# Fitting a nanobody to a Bacteroides G domain-containing protein

A protein surface that mixes greasy side chains, charges and exposed backbone sets a binder a difficult problem: it must cover the hydrocarbon while replacing the water that polar groups give up. Here that surface belongs to a G domain-containing protein from Bacteroides, and the binder is a 117-residue nanobody. Every structure and every effect on binding below is computed, not measured.

Target sequence: MKQTRIICLKGRHNCGKTTTLNYLIDLLEVRINGGTMPTPHKGDRRKVFIYKGLIIGISTYGDTENILTQNCKFFEDNACDIAFSACLTRGKTCAVLDHFAANNPGSTVTSVKKIIETNANMRSQKNLNQATDLLNMI

Starting nanobody: DVQLVESGGGVVQPGGSLRLSCVASGYISSIYVYGWYRQAPGKEREKVAHIKSDGRTYYADSAKGRFTISRDESKNTVYLQMNSLRPEDTAAYYCRALSERDQEYYWGQGTLVTVSS

Structure prediction before any mutation:
């Protein structure tokens, strides 16, 4: 029996991971509670939802090993079925997630590469599109 | 608007058993996870087990094979059956509930378990 399906949005510093995952949070909020998309959230946060009978955890943080350790504690404390995290393409942050999954039998890690948009006028829409793709992975 | 009251703690010898209870009241229809946590003196609070509304359970490595979490929906009560107790199980044990509606955590007051000869 799978414990936690971890989905890691993987990319370089400042490539839009936080923005994309904040859109995912906002999309879930609207799907669950109704209303309209809010103005984009500034900064990092963690949220938990119940959606489609599943416990969904989302952390927009992803830049250090210590912060990934905090993400894993957050997901475990909330008994998440699906957990979205950010991590860096290089370095040891993704390994923190792999280690967490190894210590929780039945857990998995799937990496999703952050889509990079070089045209600043299109960047927001591309981040929202990718957040929608992430939502559809639930 | 959710209250959790733990009971069943006490003093027991190594190898003994205890059954902890957590009675939930208030707006509990939105609770999707109940958990047991413990905190030994000088240590951080750690998860022991949880049970989801669909019956799925989780156990920390320190609890596997010795502890069983269960739920009686008719009594709004969550149990932790603790067998083969060891001195290192000595801690305050806390019940926690997660509410979907409120998107919040609720904690009980704790019940003390002492394992000593």

Numbering runs sequentially along each chain, without an antibody scheme. Each mutant is made from, and compared with, the working design, meaning the best so far. The starting nanobody has no reliably modelled position on the target.

## 1. Position 98

The first mutant has isoleucine in place of the binder's Leu98, a CDR3 residue with no assignable contacts yet. The swap is predicted to diminish binding. The complex remains ill defined, so the contacts offer no explanation.

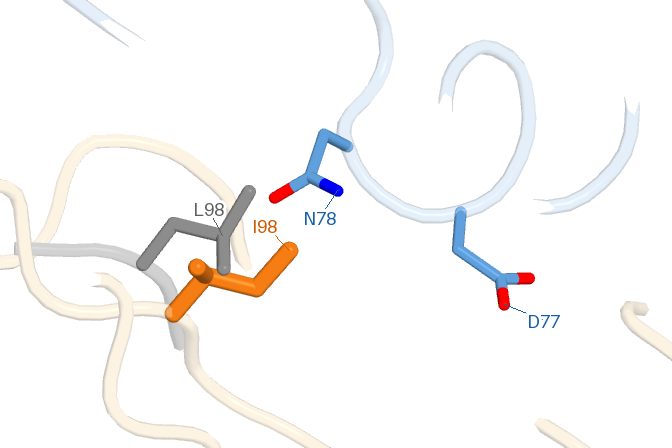
Isoleucine (orange, new) in place of Leu98 (gray, old), with target Asp77 and Asn78 in blue. Only one of the repeated predictions is pictured each time, with dashes for its possible hydrogen bonds; the description keeps to bonds found in a majority of the models.

## 2. Position 33

In CDR1, leucine goes in place of the binder's Val33, whose partners are also unknown. This mutant is inferior by the score. With no dependable pose, we cannot say whether the extra bulk is responsible.

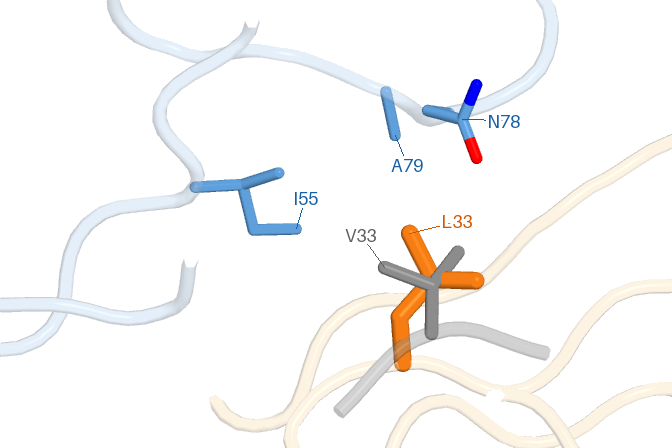
Leucine in place of Val33, with target Ile55, Asn78 and Ala79.

## 3. Position 50

Next comes methionine in place of the binder's His50, in CDR2, again without known contacts. By the model, the mutant is less likely to bind. Trading a polar ring for a flexible, greasy chain leaves the docking unresolved.

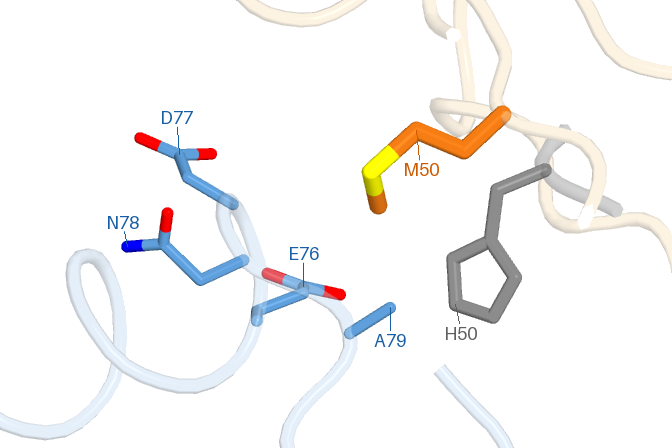
Methionine in place of His50, with target Glu76, Asp77, Asn78 and Ala79.

## 4. Position 58

Here isoleucine stands in place of the binder's Tyr58, a CDR2 residue not yet located against the target. The change is predicted to be harmful. No trustworthy interface emerges to say why, and the starting sequence remains the working design.

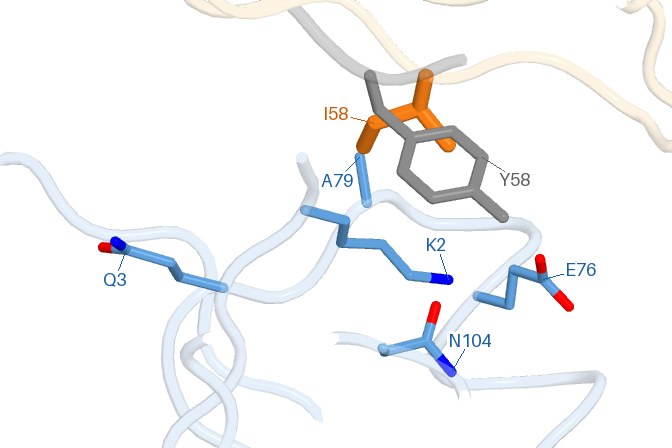
Isoleucine in place of Tyr58, with target Glu76, Ala79 and Asn104.

## 5. Positions 57 and 58

This mutant has isoleucine in place of the binder's Thr57 and lysine in place of its Tyr58, neither of which has defined partners. The pair is predicted to boost binding and joins the working design.

A credible pose now appears. Lys58 lies against the target's Glu76, forms a salt bridge with it and hydrogen-bonds to target Asn104, while Ile57 makes no consistent contact. Charge pairing plausibly anchors CDR2, though neither swap is tested alone.

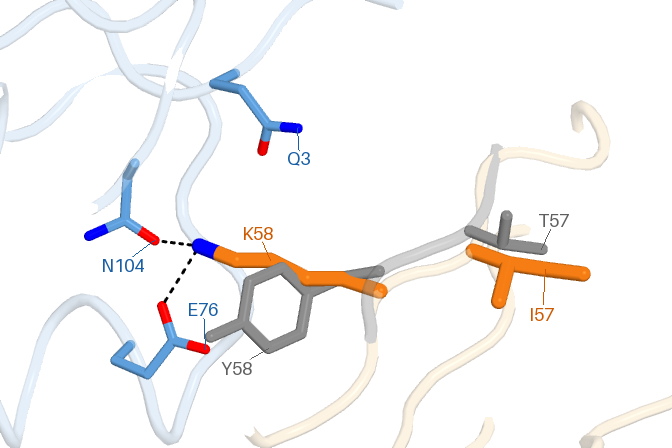
Isoleucine in place of Thr57 and lysine in place of Tyr58, with target Gln3, Glu76 and Asn104.

## 6. Position 52

Tyrosine goes in place of the binder's Lys52. This CDR2 lysine rests on the target's Ala79, hydrogen-bonds to its backbone and forms a salt bridge with target Asp81. The swap is predicted to destabilize the complex severely, and the pose becomes uncertain. A neutral ring presumably cannot stand in for the ammonium group.

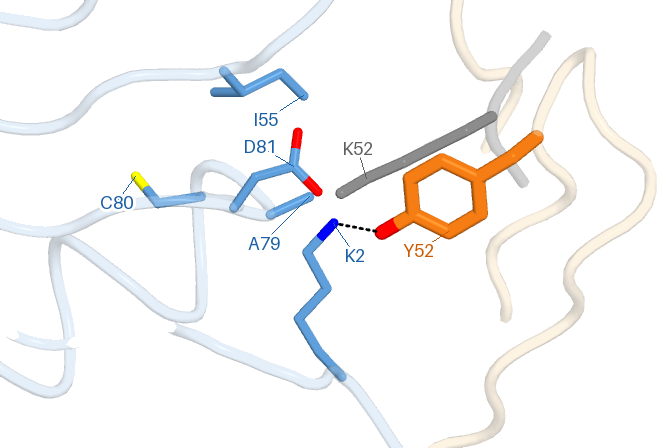
Tyrosine in place of Lys52, with target Ala79, Cys80 and Asp81.

## 7. Position 32

Now we have valine in place of the binder's Tyr32, in CDR1. The tyrosine contacts the target's Ile50, Gly53 and Ile55 and hydrogen-bonds to the Gly53 backbone. The mutant is far superior by the score and becomes the working design.

Val32 keeps the packing without the hydrogen bond. The binder's Glu100 gains hydrogen bonds to the backbone of target Lys52 and Gly53, and its Arg56 to that of target Lys2. Meanwhile, binder Arg45 loses a hydrogen bond to target Lys73, and Arg96 and Tyr105 lose ones to target Asn78. The smaller side chain probably lets the nanobody settle differently against the Gly53 loop.

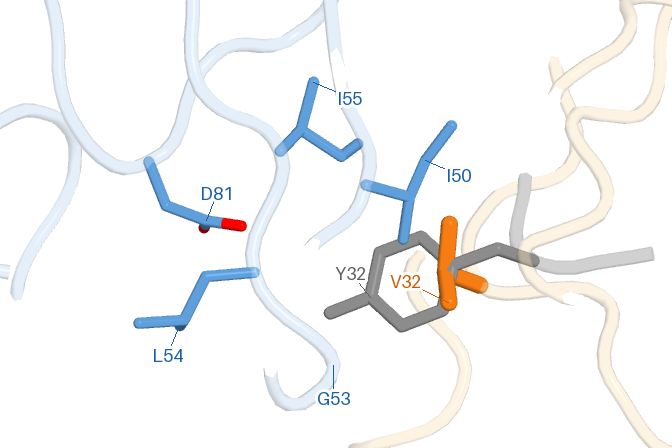
Valine in place of Tyr32, with target Ile50, Gly53 and Ile55.

## 8. Positions 98 and 103

CDR3 receives lysine in place of Leu98 and arginine in place of Gln103. The leucine sits on the target's Ile50 and Ile55; the glutamine lies against target Ile32 and Ile50 and hydrogen-bonds to the Ile50 backbone. Together the swaps are predicted to diminish binding sharply. No reliable pose survives. Burying charge against isoleucines is a likely cost, but either swap could be responsible.

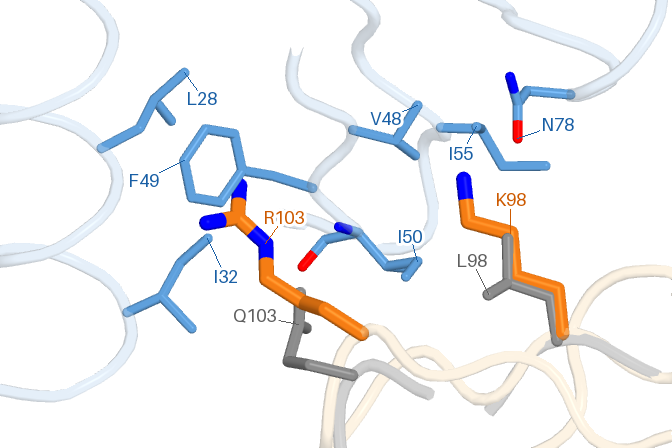
Lysine in place of Leu98 and arginine in place of Gln103, laid onto the earlier design's pose, with target Ile32, Ile50 and Ile55.

## 9. Positions 96 and 105

Also in CDR3, isoleucine goes in place of Arg96 and leucine in place of Tyr105. The arginine hydrogen-bonds to the backbone of target Asp77, and the tyrosine to target Asn78. This mutant is much less likely to bind, by the model, and its placement is unclear. Neither new side chain can hydrogen-bond, which may matter here, although their effects cannot be separated.

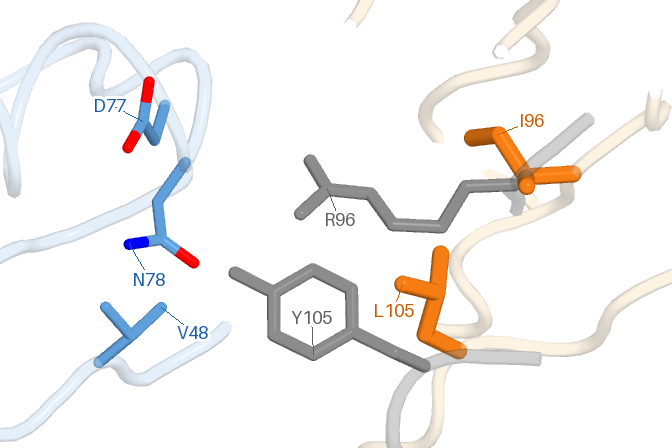
Isoleucine in place of Arg96 and leucine in place of Tyr105, with target Val48, Asp77 and Asn78.

## 10. Position 96

Glutamate in place of the binder's Arg96 reverses the charge of the residue bonded to the target's Asp77 backbone. The swap is predicted to be harmful. Glu96 finds no lasting partner, although the binder's Lys47 picks up a hydrogen bond to that backbone. A carboxylate cannot donate to a carbonyl and is probably repelled by this acidic stretch.

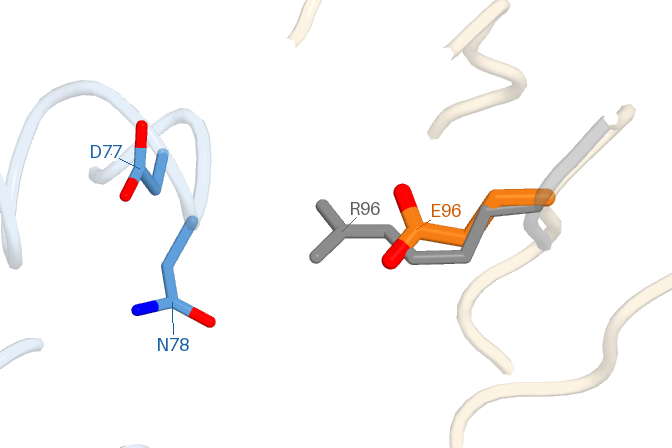
Glutamate in place of Arg96, with target Asp77 and Asn78.

## 11. Position 100

This mutant carries aspartate in place of the binder's Glu100, the CDR3 residue that leans on target Ile50 and hydrogen-bonds to the backbone of target Lys52 and Gly53. It is markedly inferior by the score. Asp100 still meets Ile50, but the hydrogen bonds vanish and binder Val32 leaves Gly53. With charge unchanged, shorter reach is the likely cause.

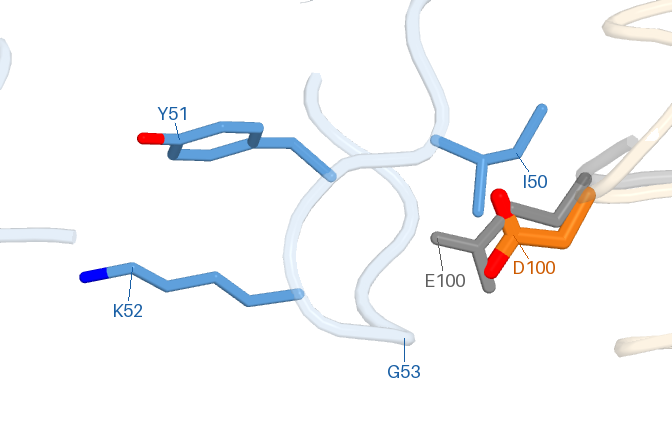
Aspartate in place of Glu100, with target Ile50, Tyr51, Lys52 and Gly53.

## 12. Positions 96 and 100

Isoleucine in place of the binder's Arg96 is combined with arginine in place of its Glu100. The old residues hold the target backbone at Asp77 and at Lys52 and Gly53, respectively. The combination is predicted to destabilize the complex greatly. The model cannot dock it convincingly, perhaps because both backbone attachments are disturbed at once.

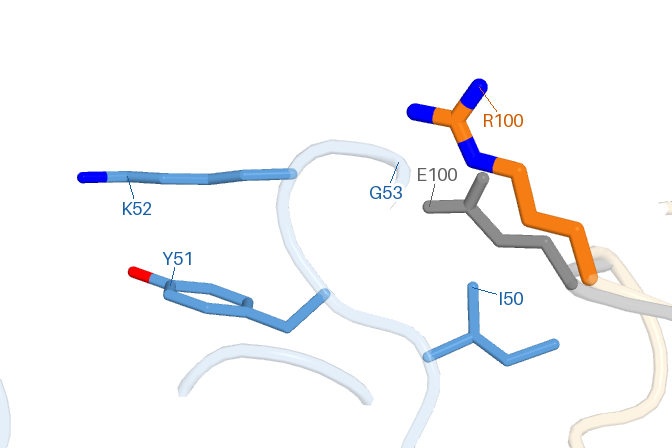
Arginine in place of Glu100, one of this mutant's swaps, with target Ile50, Tyr51, Lys52 and Gly53.

## 13. Position 52

Tryptophan goes in place of the binder's Lys52, the partner of target Ala79 and Asp81. Predicted binding is greatly diminished, and the pose is again undefined. As with tyrosine, the result suggests that aromatic bulk is a poor substitute for a slender, positive side chain here.

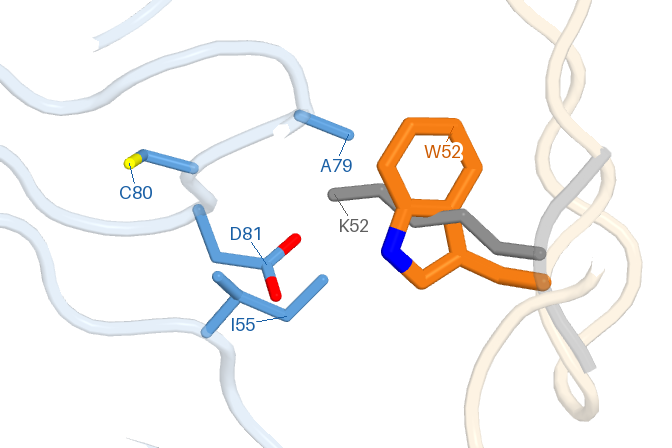
Tryptophan in place of Lys52, with target Ile55, Ala79, Cys80 and Asp81.

## 14. Position 105

Here we have arginine in place of the binder's Tyr105, which hydrogen-bonds to target Asn78. The swap is predicted to be harmless but no real help, so the working design keeps tyrosine. Arg105 only grazes Asn78, suggesting that this hydrogen bond contributes little.

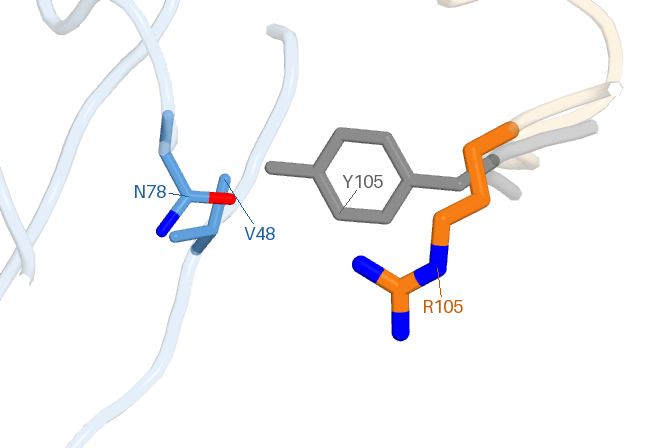
Arginine in place of Tyr105, with target Val48 and Asn78.

## 15. Position 98

Alanine goes in place of the binder's Leu98, which packs against target Ile50 and Ile55. The swap is predicted to boost binding substantially and is carried forward.

Ala98 scarcely reaches either isoleucine, so the gain seems indirect. The binder's Tyr37 now meets target Asp77, its Arg96 regains a hydrogen bond to target Asn78, and its Glu100 contacts target Tyr51. Binder Arg56 and Tyr105 give up hydrogen bonds to target Lys2 and Asn78, respectively. Leucine may have been propping the surfaces apart.

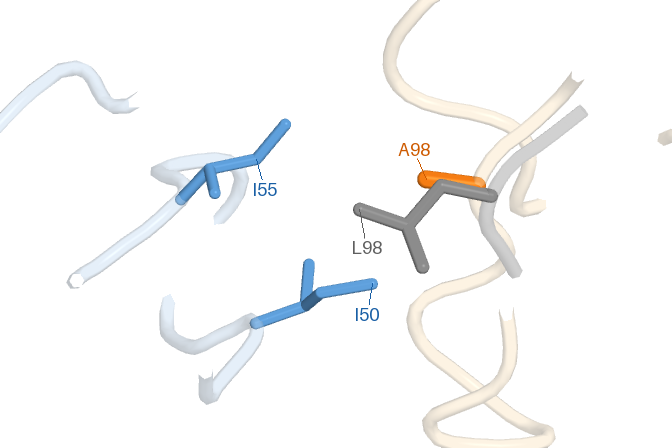
Alanine in place of Leu98, with target Ile50 and Ile55.

## 16. Position 103

This mutant has methionine in place of the binder's Gln103, which contacts target Ile32 and Ile50 and hydrogen-bonds to the Ile50 backbone. It is inferior by the score. Met103 keeps the packing and adds target Phe49, but lacks the hydrogen bond. Binder Tyr37 also leaves target Asp77, while Arg56 regains its bond to target Lys2. Extra hydrophobic contact apparently does not repay the loss of the amide.

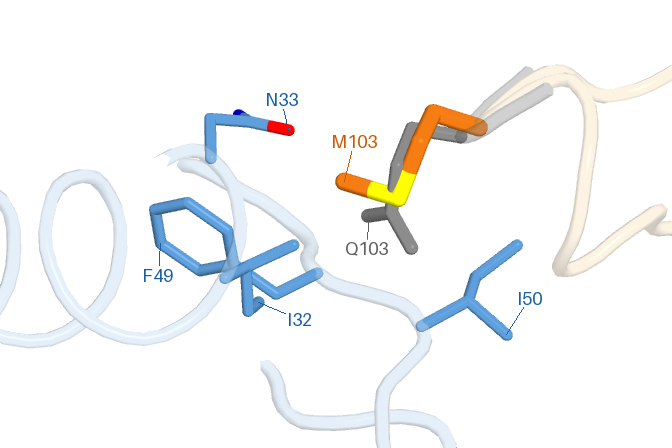
Methionine in place of Gln103, with target Ile32, Asn33, Phe49 and Ile50.

## 17. Position 100

Tyrosine goes in place of the binder's Glu100, which now touches target Ile50 and Tyr51 while bonding to the backbone of target Lys52 and Gly53. The change is predicted to be very harmful. The ring contacts Ile50 and Gly53 without those hydrogen bonds. Binder Tyr37 and Tyr105 lose their packing on target Asp77 and Asn78, although Arg56 reaches target Met1. Taken with aspartate, this suggests the loop needs a carboxylate at glutamate's reach.

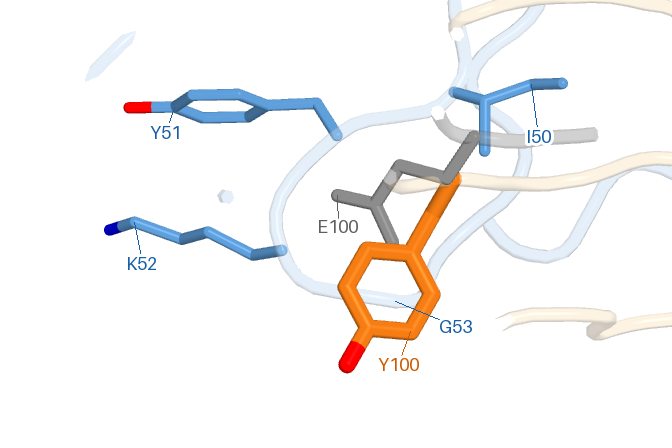
Tyrosine in place of Glu100, with target Ile50, Tyr51, Lys52 and Gly53.

## What this target wants

The best design overall is mutant 15, which carries Val32, Ile57, Lys58 and Ala98. It is far superior to the start by the score, with a confidently modelled interface.

Final nanobody: DVQLVESGGGVVQPGGSLRLSCVASGYISSIVVYGWYRQAPGKEREKVAHIKSDGRIKYADSAKGRFTISRDESKNTVYLQMNSLRPEDTAAYYCRAASERDQEYYWGQGTLVTVSS

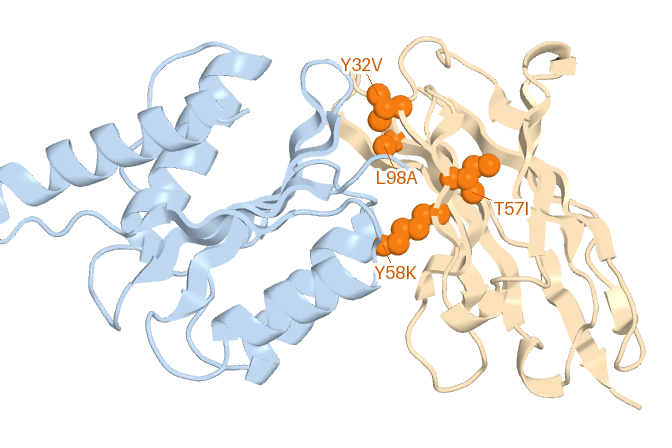
The final complex, with the target pale blue, the binder pale orange and side chains that differ from the start as orange spheres.

The predictions favor positive binder residues along the target's acidic stretch: Lys52 at Asp81, Lys58 at Glu76, and Arg96 at the Asp77 backbone and Asn78. Binder Lys47 and Arg56 add salt bridges to Glu76 and Asp81, though neither is varied.

Over the target's Ile50 and Ile55, they favor small nonpolar side chains, valine at binder position 32 and alanine at 98. The nearby target backbone is best served by well-placed polar groups, with binder Glu100 at Lys52 and Gly53 and binder Gln103 at Ile50. Binder position 105 accepts tyrosine or arginine.

The predictions argue against aromatics at binder position 52, an acid at 96, a shorter or aromatic residue at 100, bulk at 32 and 98, and trading the hydrogen bond at 103 for more hydrophobic contact.